# Nanobody design against a Nitrobacteraceae STAS-like domain-containing protein

Target, a STAS-like domain-containing protein from Nitrobacteraceae (possibly one domain of it): MVMEMRERIVVARTSGRADTAEQGSRLYDALCNALARRDVIVELDFQSITTATSSFANLAFVQLLTRWPLAELKHRLRVVNSTRQINEMIKSRLEREGNSGKAVA

Starting nanobody, numbered sequentially along the chain: QVQLVEYGGGSVQAGGYLRLSCVASGSIFVVLRMGWYRQAPGKERELVASIRISGKTNYADSVKGRFTISRDNAKNTVYLQMNSLKPEDTAVYYCAAYVFGDGETTYWGQGTQVTVSS

Predicted structure:
Amino acid sequence: MVMEMRERIVVARTSGRADTAEQGSRLYDALCNALARRDVIVELDFQSITTATSSFANLAFVQLLTRWPLAELKHRLRVVNSTRQINEMIKSRLEREGNSGKAVA
Amino acid sequence: QVQLVEYGGGSVQAGGYLRLSCVASGSIFVVLRMGWYRQAPGKERELVASIRISGKTNYADSVKGRFTISRDNAKNTVYLQMNSLKPEDTAVYYCAAYVFGDGETTYWGQGTQVTVSS
């Protein structure tokens, strides 16, 4: 019997805010730790956070593309207690870098 | 701040091979794309090969089938395997990285000479 495991990360407790590349890097480390367990669905709780910068989104989420393909991240990451701005920032950054695009010289 | 250091240049005979590597180092950054450019005397710098964070590659037509770009994300390192080298591949090869940290910046290495003699 295979059970779907969930691990909850409260973003404010992990990174403080969602404003800087350094805060994003701290969340990235926690996400890598959780995602290393293949069967884990990671629930990202953005309680108390209403906005995220592109610096935060790139370091926390886009960097995950070095280790996991976009399709897997879409399956294994669940954002909760979030805002439209945060959802759109994460989605747009991941899709911009994860789907395709030409090399920019 | 990010630094790029190239390794592996040198001289070979036509038909030979070389492997270049480029290591990106620094504080808090993500490399969105890395690549190799080359510049022969009297010519403009041209893209040779690039690889995106997603793993998608792009090659100049003149090197397709002979050169292979790859990256080791754990080491922030990009490699260029150059096979079936021709005299026209002679150039200074530059590593470039499109990096995001507190903003978007392209960093360049200092270049490494590749010389292919007939």
């Amino acid at each position: 019997m295979v059970m779907e495991m969930r691990e909850r990360i409260v973003v404010a407790r992990t990174s403080g805010r969602a404003d800087t590349a350094e805060q994003g890097s701290r969340l990235y480390d926690a996400l890598c730790n959780a995602l290393a367990r293949r069967d884990v669905i990671v629930e990202l709780d953005f309680q108390s956070i209403t906005t995220a910068t592109s610096s935060f989104a790139n370091l926390a989420f886009v960097q995950l593309l070095t280790r996991w393909p976009l399709a897997e991240l879409k399956h294994r990451l669940r954002v909760v207690n979030s805002t439209r701005q945060i959802n759109e920032m994460i989605k747009s950054r991941l899709e911009r870098e994860g789907n395709s695009g030409k090399a920019v010289a | 701040q990010v630094q790029l250091v190239e390794y592996g240049g040198g001289s070979v005979q036509a038909g030979g091979y070389l492997r270049l590597s480029c290591v990106a180092s620094g504080s808090i950054f993500v490399v969105l794309r890395m690549g190799w450019y080359r510049q022969a005397p009297g010519k403009e710098r041209e893209l040779v090969a690039s690889i995106r964070i997603s793993g998608k590659t792009n090659y100049a037509d003149s090197v397709k089938g002979r050169f292979t770009i790859s990256r080791d994300n754990a080491k922030n390192t990009v490699y260029l395997q150059m096979n079936s080298l021709k005299p026209e591949d002679t150039a200074v090869y530059y590593c470039a990285a499109y990096v995001f940290g507190d903003g978007e910046t392209t960093y360049w290495g200092q270049g490494t000479q590749v010389t292919v003699s007939s």

The structures and binding effects described here, however plausible, were computed and not measured.

Mutant 1. V30→A with R33→E, both in the binder's CDR1, ranked far worse than the starting design. V30 had rested against the target's helical residues N58, L59 and Q63, while R33 had no steady partner. The mutant could not be placed reliably on the target. Alanine may have left that patch underfilled, but the charge reversal could also have been responsible.

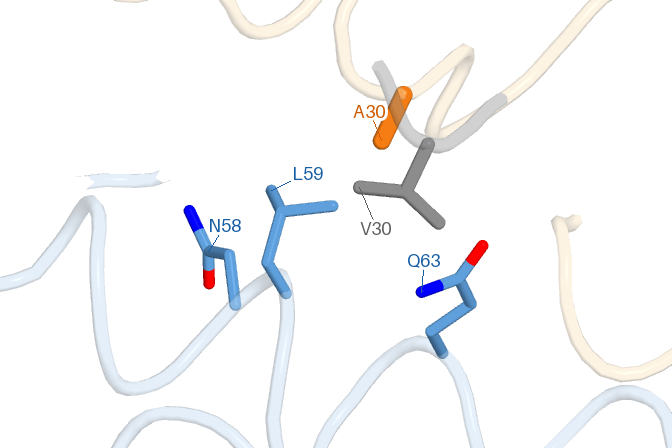
V30→A beside target N58, L59 and Q63, with the old side chain gray, the new one orange and target residues blue. Dashes in these pictures mark polar contacts in a single prediction; the description keeps to bonds found in a majority of the models.

Mutant 2. V30→I with R52→Y was predicted to weaken binding. Isoleucine added a carbon where valine already met target N58, L59 and Q63. Tyrosine removed a positive charge from CDR2, where R52 had grazed target E97, A103 and V104. No dependable pose emerged to distinguish the two effects.

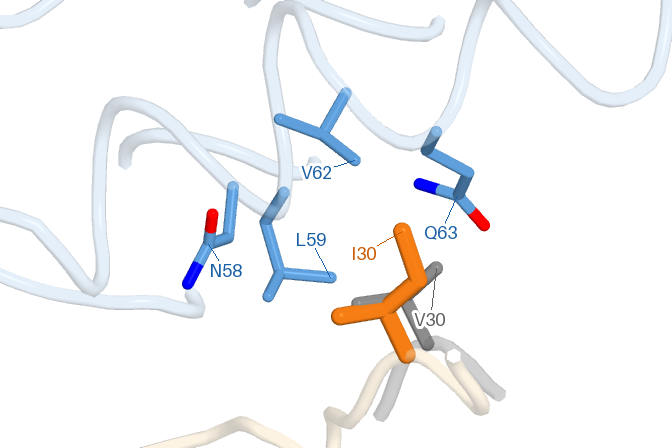
V30→I with target N58, L59, V62 and Q63.

Mutant 3. F29→V with G101→A was less likely to bind, by the model, and its position on the target was uncertain. Binder F29 had only brushed target L59 and Q63, whereas the backbone of G101 in CDR3 had hydrogen-bonded to target S55. Alanine may have restricted that backbone, or the smaller residue 29 may have supported CDR1 less well.

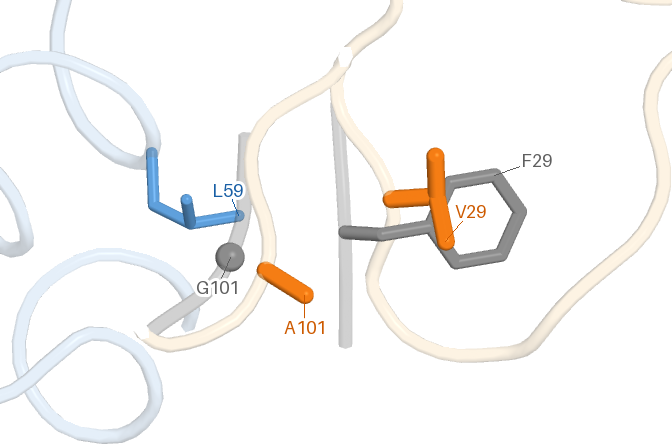
G101→A and F29→V near target L59.

Mutant 4. R33→Y with S54→H ranked worse. Binder R33 had made no lasting contact, and S54 in CDR2 had lain against target G98. A histidine ring might have been too bulky so near the target's backbone, but without a reliable pose this remained a guess. The starting sequence stayed as the working design.

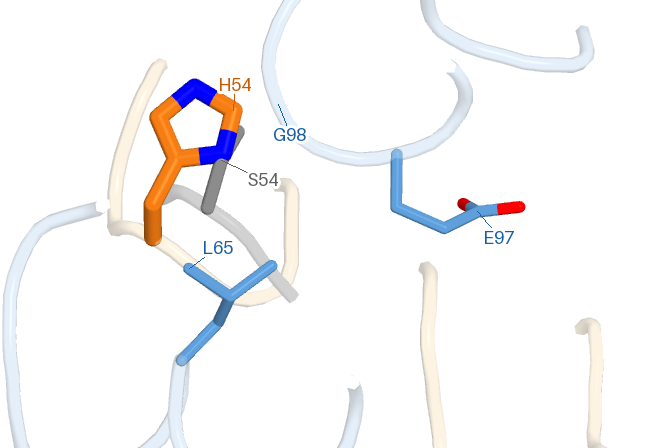
S54→H with target L65, E97 and G98.

Mutant 5. I28→L with S54→N was predicted to strengthen binding and became the working design. In CDR1, L28 kept isoleucine's contacts with target A21 and E22 but lost L59. Where serine had touched target G98, the longer N54 hydrogen-bonded to the backbone of target N99. Binder R52 also bonded to that backbone, and E104 in CDR3 formed a salt bridge with target R96. These polar contacts may explain the gain, though neither substitution was tested alone.

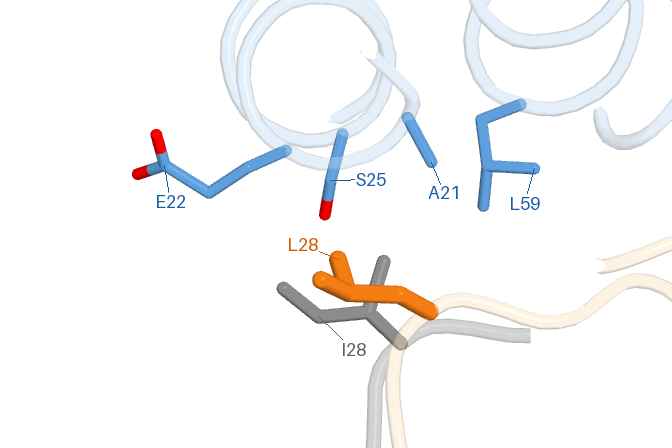
I28→L with target A21, E22, S25 and L59.

Mutant 6. R52→N with E104→Q ranked worse than the new working design. N52 lost the hydrogen bond to target N99 and only skimmed G98 and S100. Neutral Q104 lost the salt bridge to target R96 and just reached R93. Binder L28 also slipped off target A21. New hydrogen bonds from binder Y37 and S50 to the backbone of target V104 and K102, respectively, apparently did not compensate.

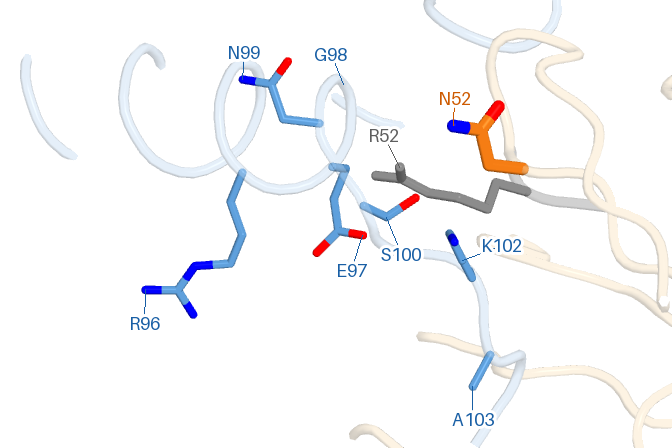
R52→N beside the target stretch from R96 to A103.

Mutant 7. L32→H with F100→Q was far less likely to bind, by the model. L32 in CDR1 had packed against target E97, and F100 in CDR3 had covered target S54, S55 and N58. Both hydrophobic side chains became polar, and no convincing pose remained. Lost nonpolar packing was a likely cause, at either position or both.

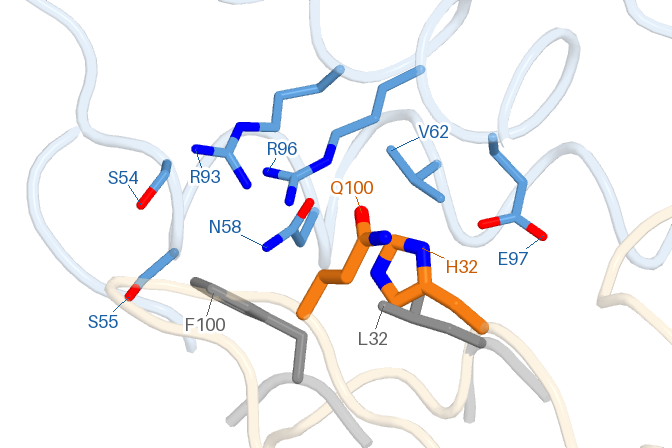
F100→Q and L32→H with target S54, S55, N58 and E97.

Mutant 8. R52→S with E104→D was predicted to weaken binding. Serine gave up the bond to target N99 and scarcely reached S100. Aspartate kept the negative charge but held no steady contact, perhaps being too short to reach target R96. Binder I53 gained target E97, while L28 lost target A21. As in mutant 6, the two positions changed together and could not be judged separately.

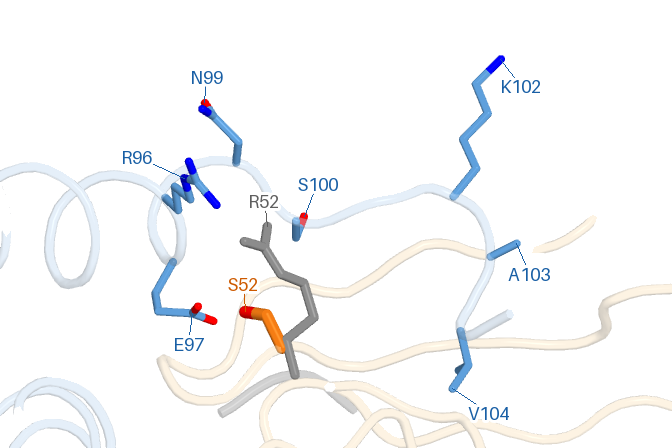
R52→S near target R96, E97, N99 and S100.

Mutant 9. I53→P with E104→Q ranked far worse and gave no trustworthy pose. I53 in CDR2 had sat on target V62, L65 and T66, a largely nonpolar helical patch well suited to isoleucine. Proline offers less reach and constrains the backbone. Since mutant 6 carried Q104 with a smaller setback, proline was the likelier source of the extra damage.

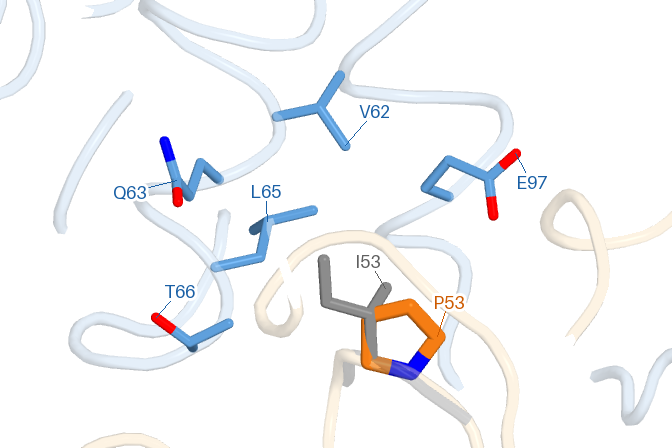
I53→P laid onto the earlier design's pose, with target V62, Q63, L65, T66 and E97.

Mutant 10. L32→I with T105→K was predicted to strengthen binding greatly, and both were carried forward. I32 packed against target E97 as leucine had, and residue 105 in CDR3 had no steady partner before or after. Binder R52 traded its bond to target N99 for a salt bridge with E97, F100 also reached E97, and N54 touched target G98. Binder E104 lost its bridge to target R96, and R33 left target V104. Isoleucine, which branches closer to the backbone, may have reseated the loops around E97.

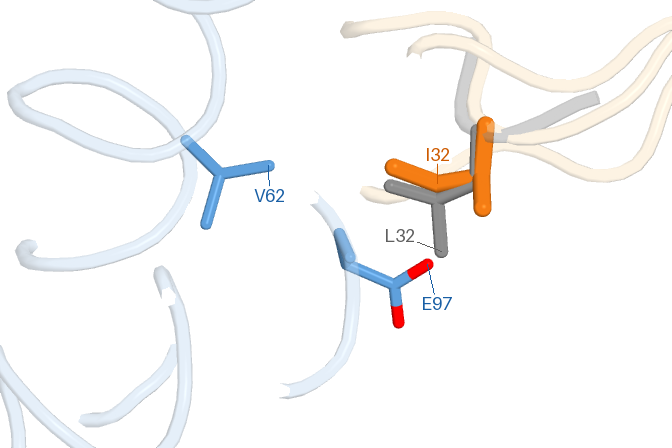
L32→I with target V62 and E97.

Mutant 11. L28→F alone ranked better and joined the working design. By then leucine touched only target E22, whereas phenylalanine spanned A21, E22 and S25. Hydrogen bonds also returned between binder N54 and the backbone of target N99, and between the backbone of binder G101 and target S55. The broad ring probably covered this helical surface more fully and steadied the pose.

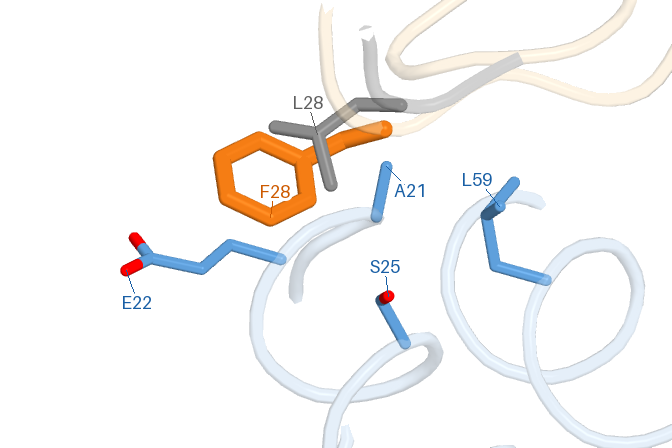
L28→F with target A21, E22, S25 and L59.

Mutant 12. The reversion I32→L was predicted to weaken binding sharply. Leucine still packed against target E97, and binder F100 even gained target S54, so the contacts did not explain the drop. Because K105 was retained, this mutant showed that isoleucine itself mattered, presumably through its shape.

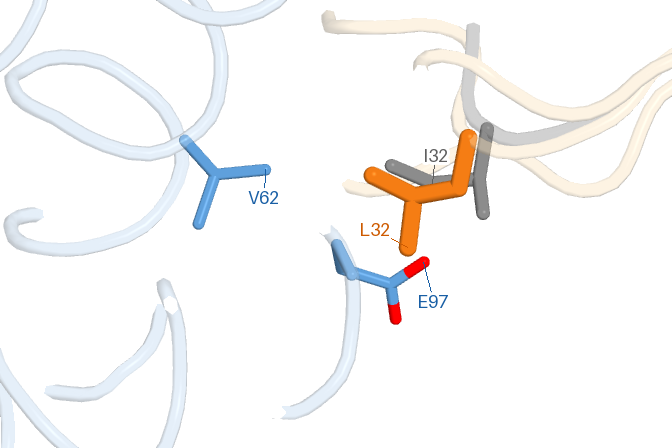
I32→L with target V62 and E97.

Mutant 13. With I32→Y, the nanobody was far less likely to bind, by the model. Isoleucine had fitted against target E97, but the tyrosine mutant found no reliable pose. Together with the leucine result, this suggested a site sensitive to shape, which a large ring did not suit.

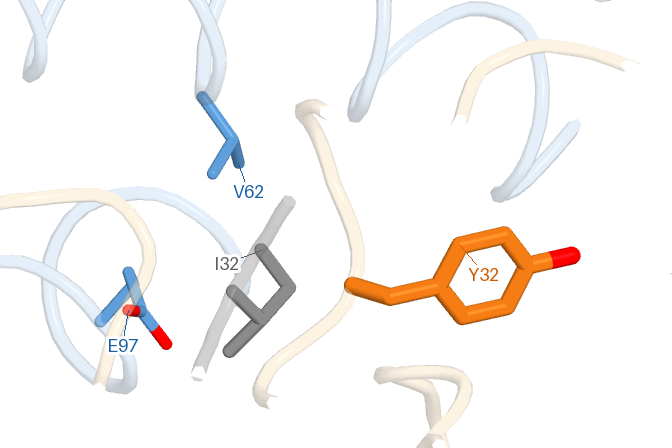
I32→Y with target V62 and E97.

Mutant 14. I32→L with Y98→R ranked far worse. L32 kept the contact with target E97. In CDR3, Y98 had grazed target R96, while the like-charged R98 made no steady contact. Binder F100 gained target S54 and S55 and E104 bridged to target R96, but N54 lost its bond to target N99. Leucine alone had caused a large drop, so arginine's share was unclear.

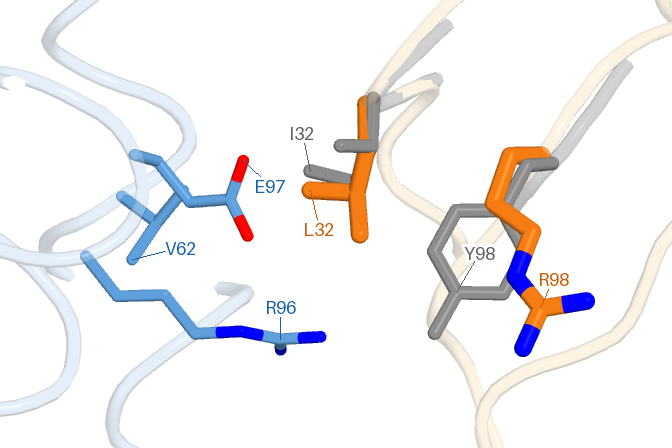
I32→L and Y98→R with target V62, R96 and E97.

Mutant 15. N58→L in the binder's CDR2 left predicted binding about the same. Neither side chain engaged the target steadily, so the added hydrophobic surface probably had nothing to bury against. The working design kept asparagine.

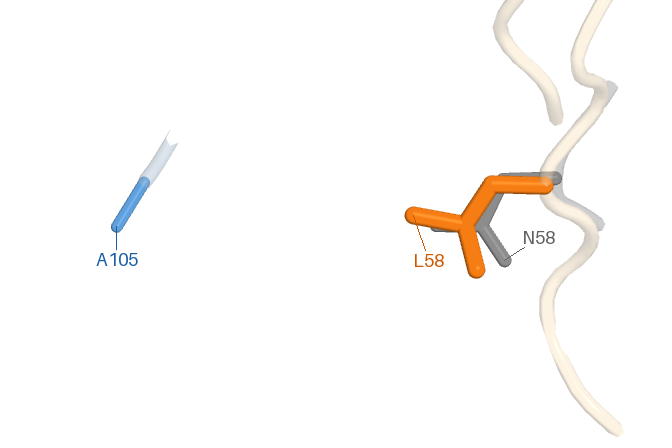
Binder N58→L with target A105.

Mutant 16. N54→D ranked about level with the working design and was not kept. Aspartate gave up the bond to the backbone of target N99, but touched G98 and hydrogen-bonded to both the backbone and side chain of S100. This target loop seemed to accept either small polar residue, with one set of bonds replacing another.

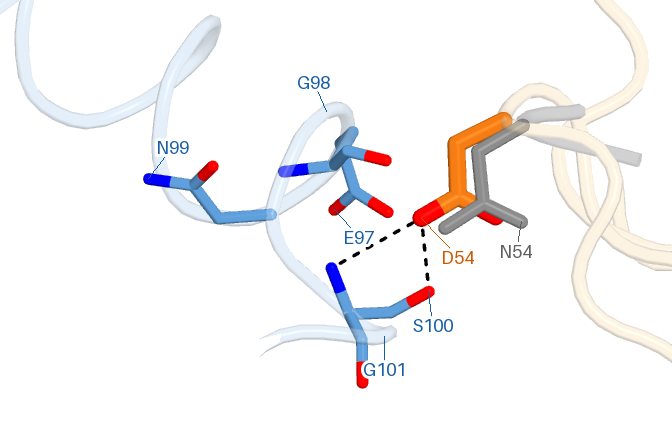
N54→D beside target E97, G98, N99, S100 and G101.

Mutant 17. I32→L with R33→A was predicted to weaken binding substantially. L32 again met target E97, and A33 lightly touched target K102, A103 and V104, where arginine had held no steady contact. Binder Y37 bonded to the backbone of target V104, R52 touched target G101, and N54 moved its backbone partner from target N99 to G98. These shifts did not offset the likely cost of leucine, and alanine's own effect was unresolved.

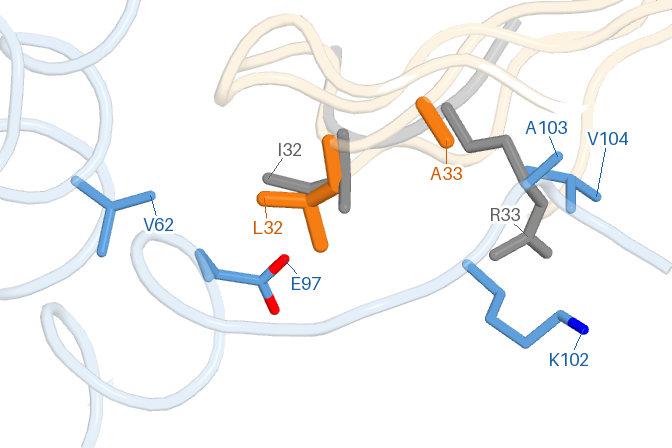
I32→L and R33→A with target V62, E97, K102, A103 and V104.

Mutant 18. N54→Y with Y98→Q was far less likely to bind, by the model, and could not be placed with confidence. Binder N54 had bonded to the backbone of target N99, while Y98 had only brushed target R96. Tyrosine may have crowded a site that accepted asparagine and aspartate, although losing the ring at binder position 98 could also have disturbed CDR3.

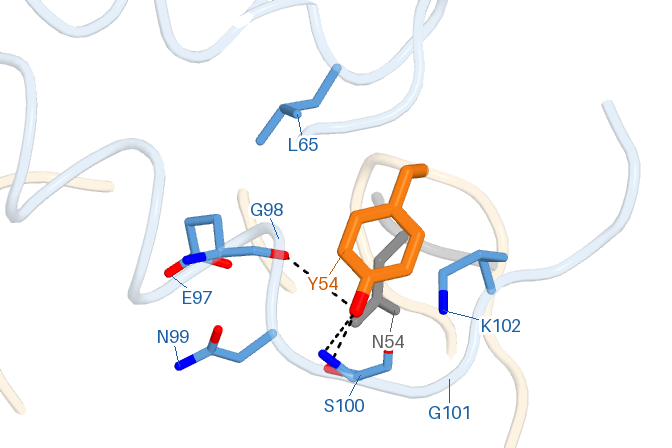
N54→Y beside target L65 and the stretch from E97 to K102.

The best design overall was mutant 11, carrying I28→F, L32→I, S54→N and T105→K. It ranked far better than the start, and its interface was predicted with confidence.

Final nanobody: QVQLVEYGGGSVQAGGYLRLSCVASGSFFVVIRMGWYRQAPGKERELVASIRINGKTNYADSVKGRFTISRDNAKNTVYLQMNSLKPEDTAVYYCAAYVFGDGEKTYWGQGTQVTVSS

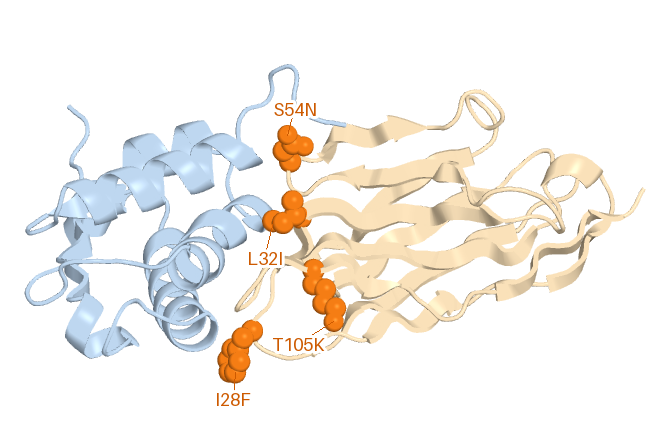
The final complex, with the target pale blue, the binder pale orange and side chains that differ from the start as orange spheres.

Against this target, the predictions favored hydrophobic side chains on the helices, with polar contacts alongside. The clearest preferences were for isoleucine at binder position 32, against target E97, and phenylalanine at 28, across target A21, E22 and S25. Binder position 54 suited a small hydrogen-bonding residue, asparagine or aspartate, facing the target's N99–S100 loop.

The rest of the modelled packing came from binder V30 on target Q63, I53 on target V62, L65 and T66, and F100 on target N58 and E97. Binder framework residue N73 bonded to the backbone of target T66. In CDR3, the G101 backbone bonded to target S55, D102 bonded to the backbone of target A21, and E104 formed a salt bridge with target R93. None of these positions was changed alone, and the value of binder K105 was not isolated either.

The predictions argued most firmly against leucine or tyrosine at binder position 32. On the weaker evidence of paired substitutions, they also disfavored rings at 54, proline at 53, glutamine at 100, and replacing V30, G101, R52 or E104. Extra contacts with the target's C-terminal tail, around K102 to V104, did not rescue the mutants that gained them.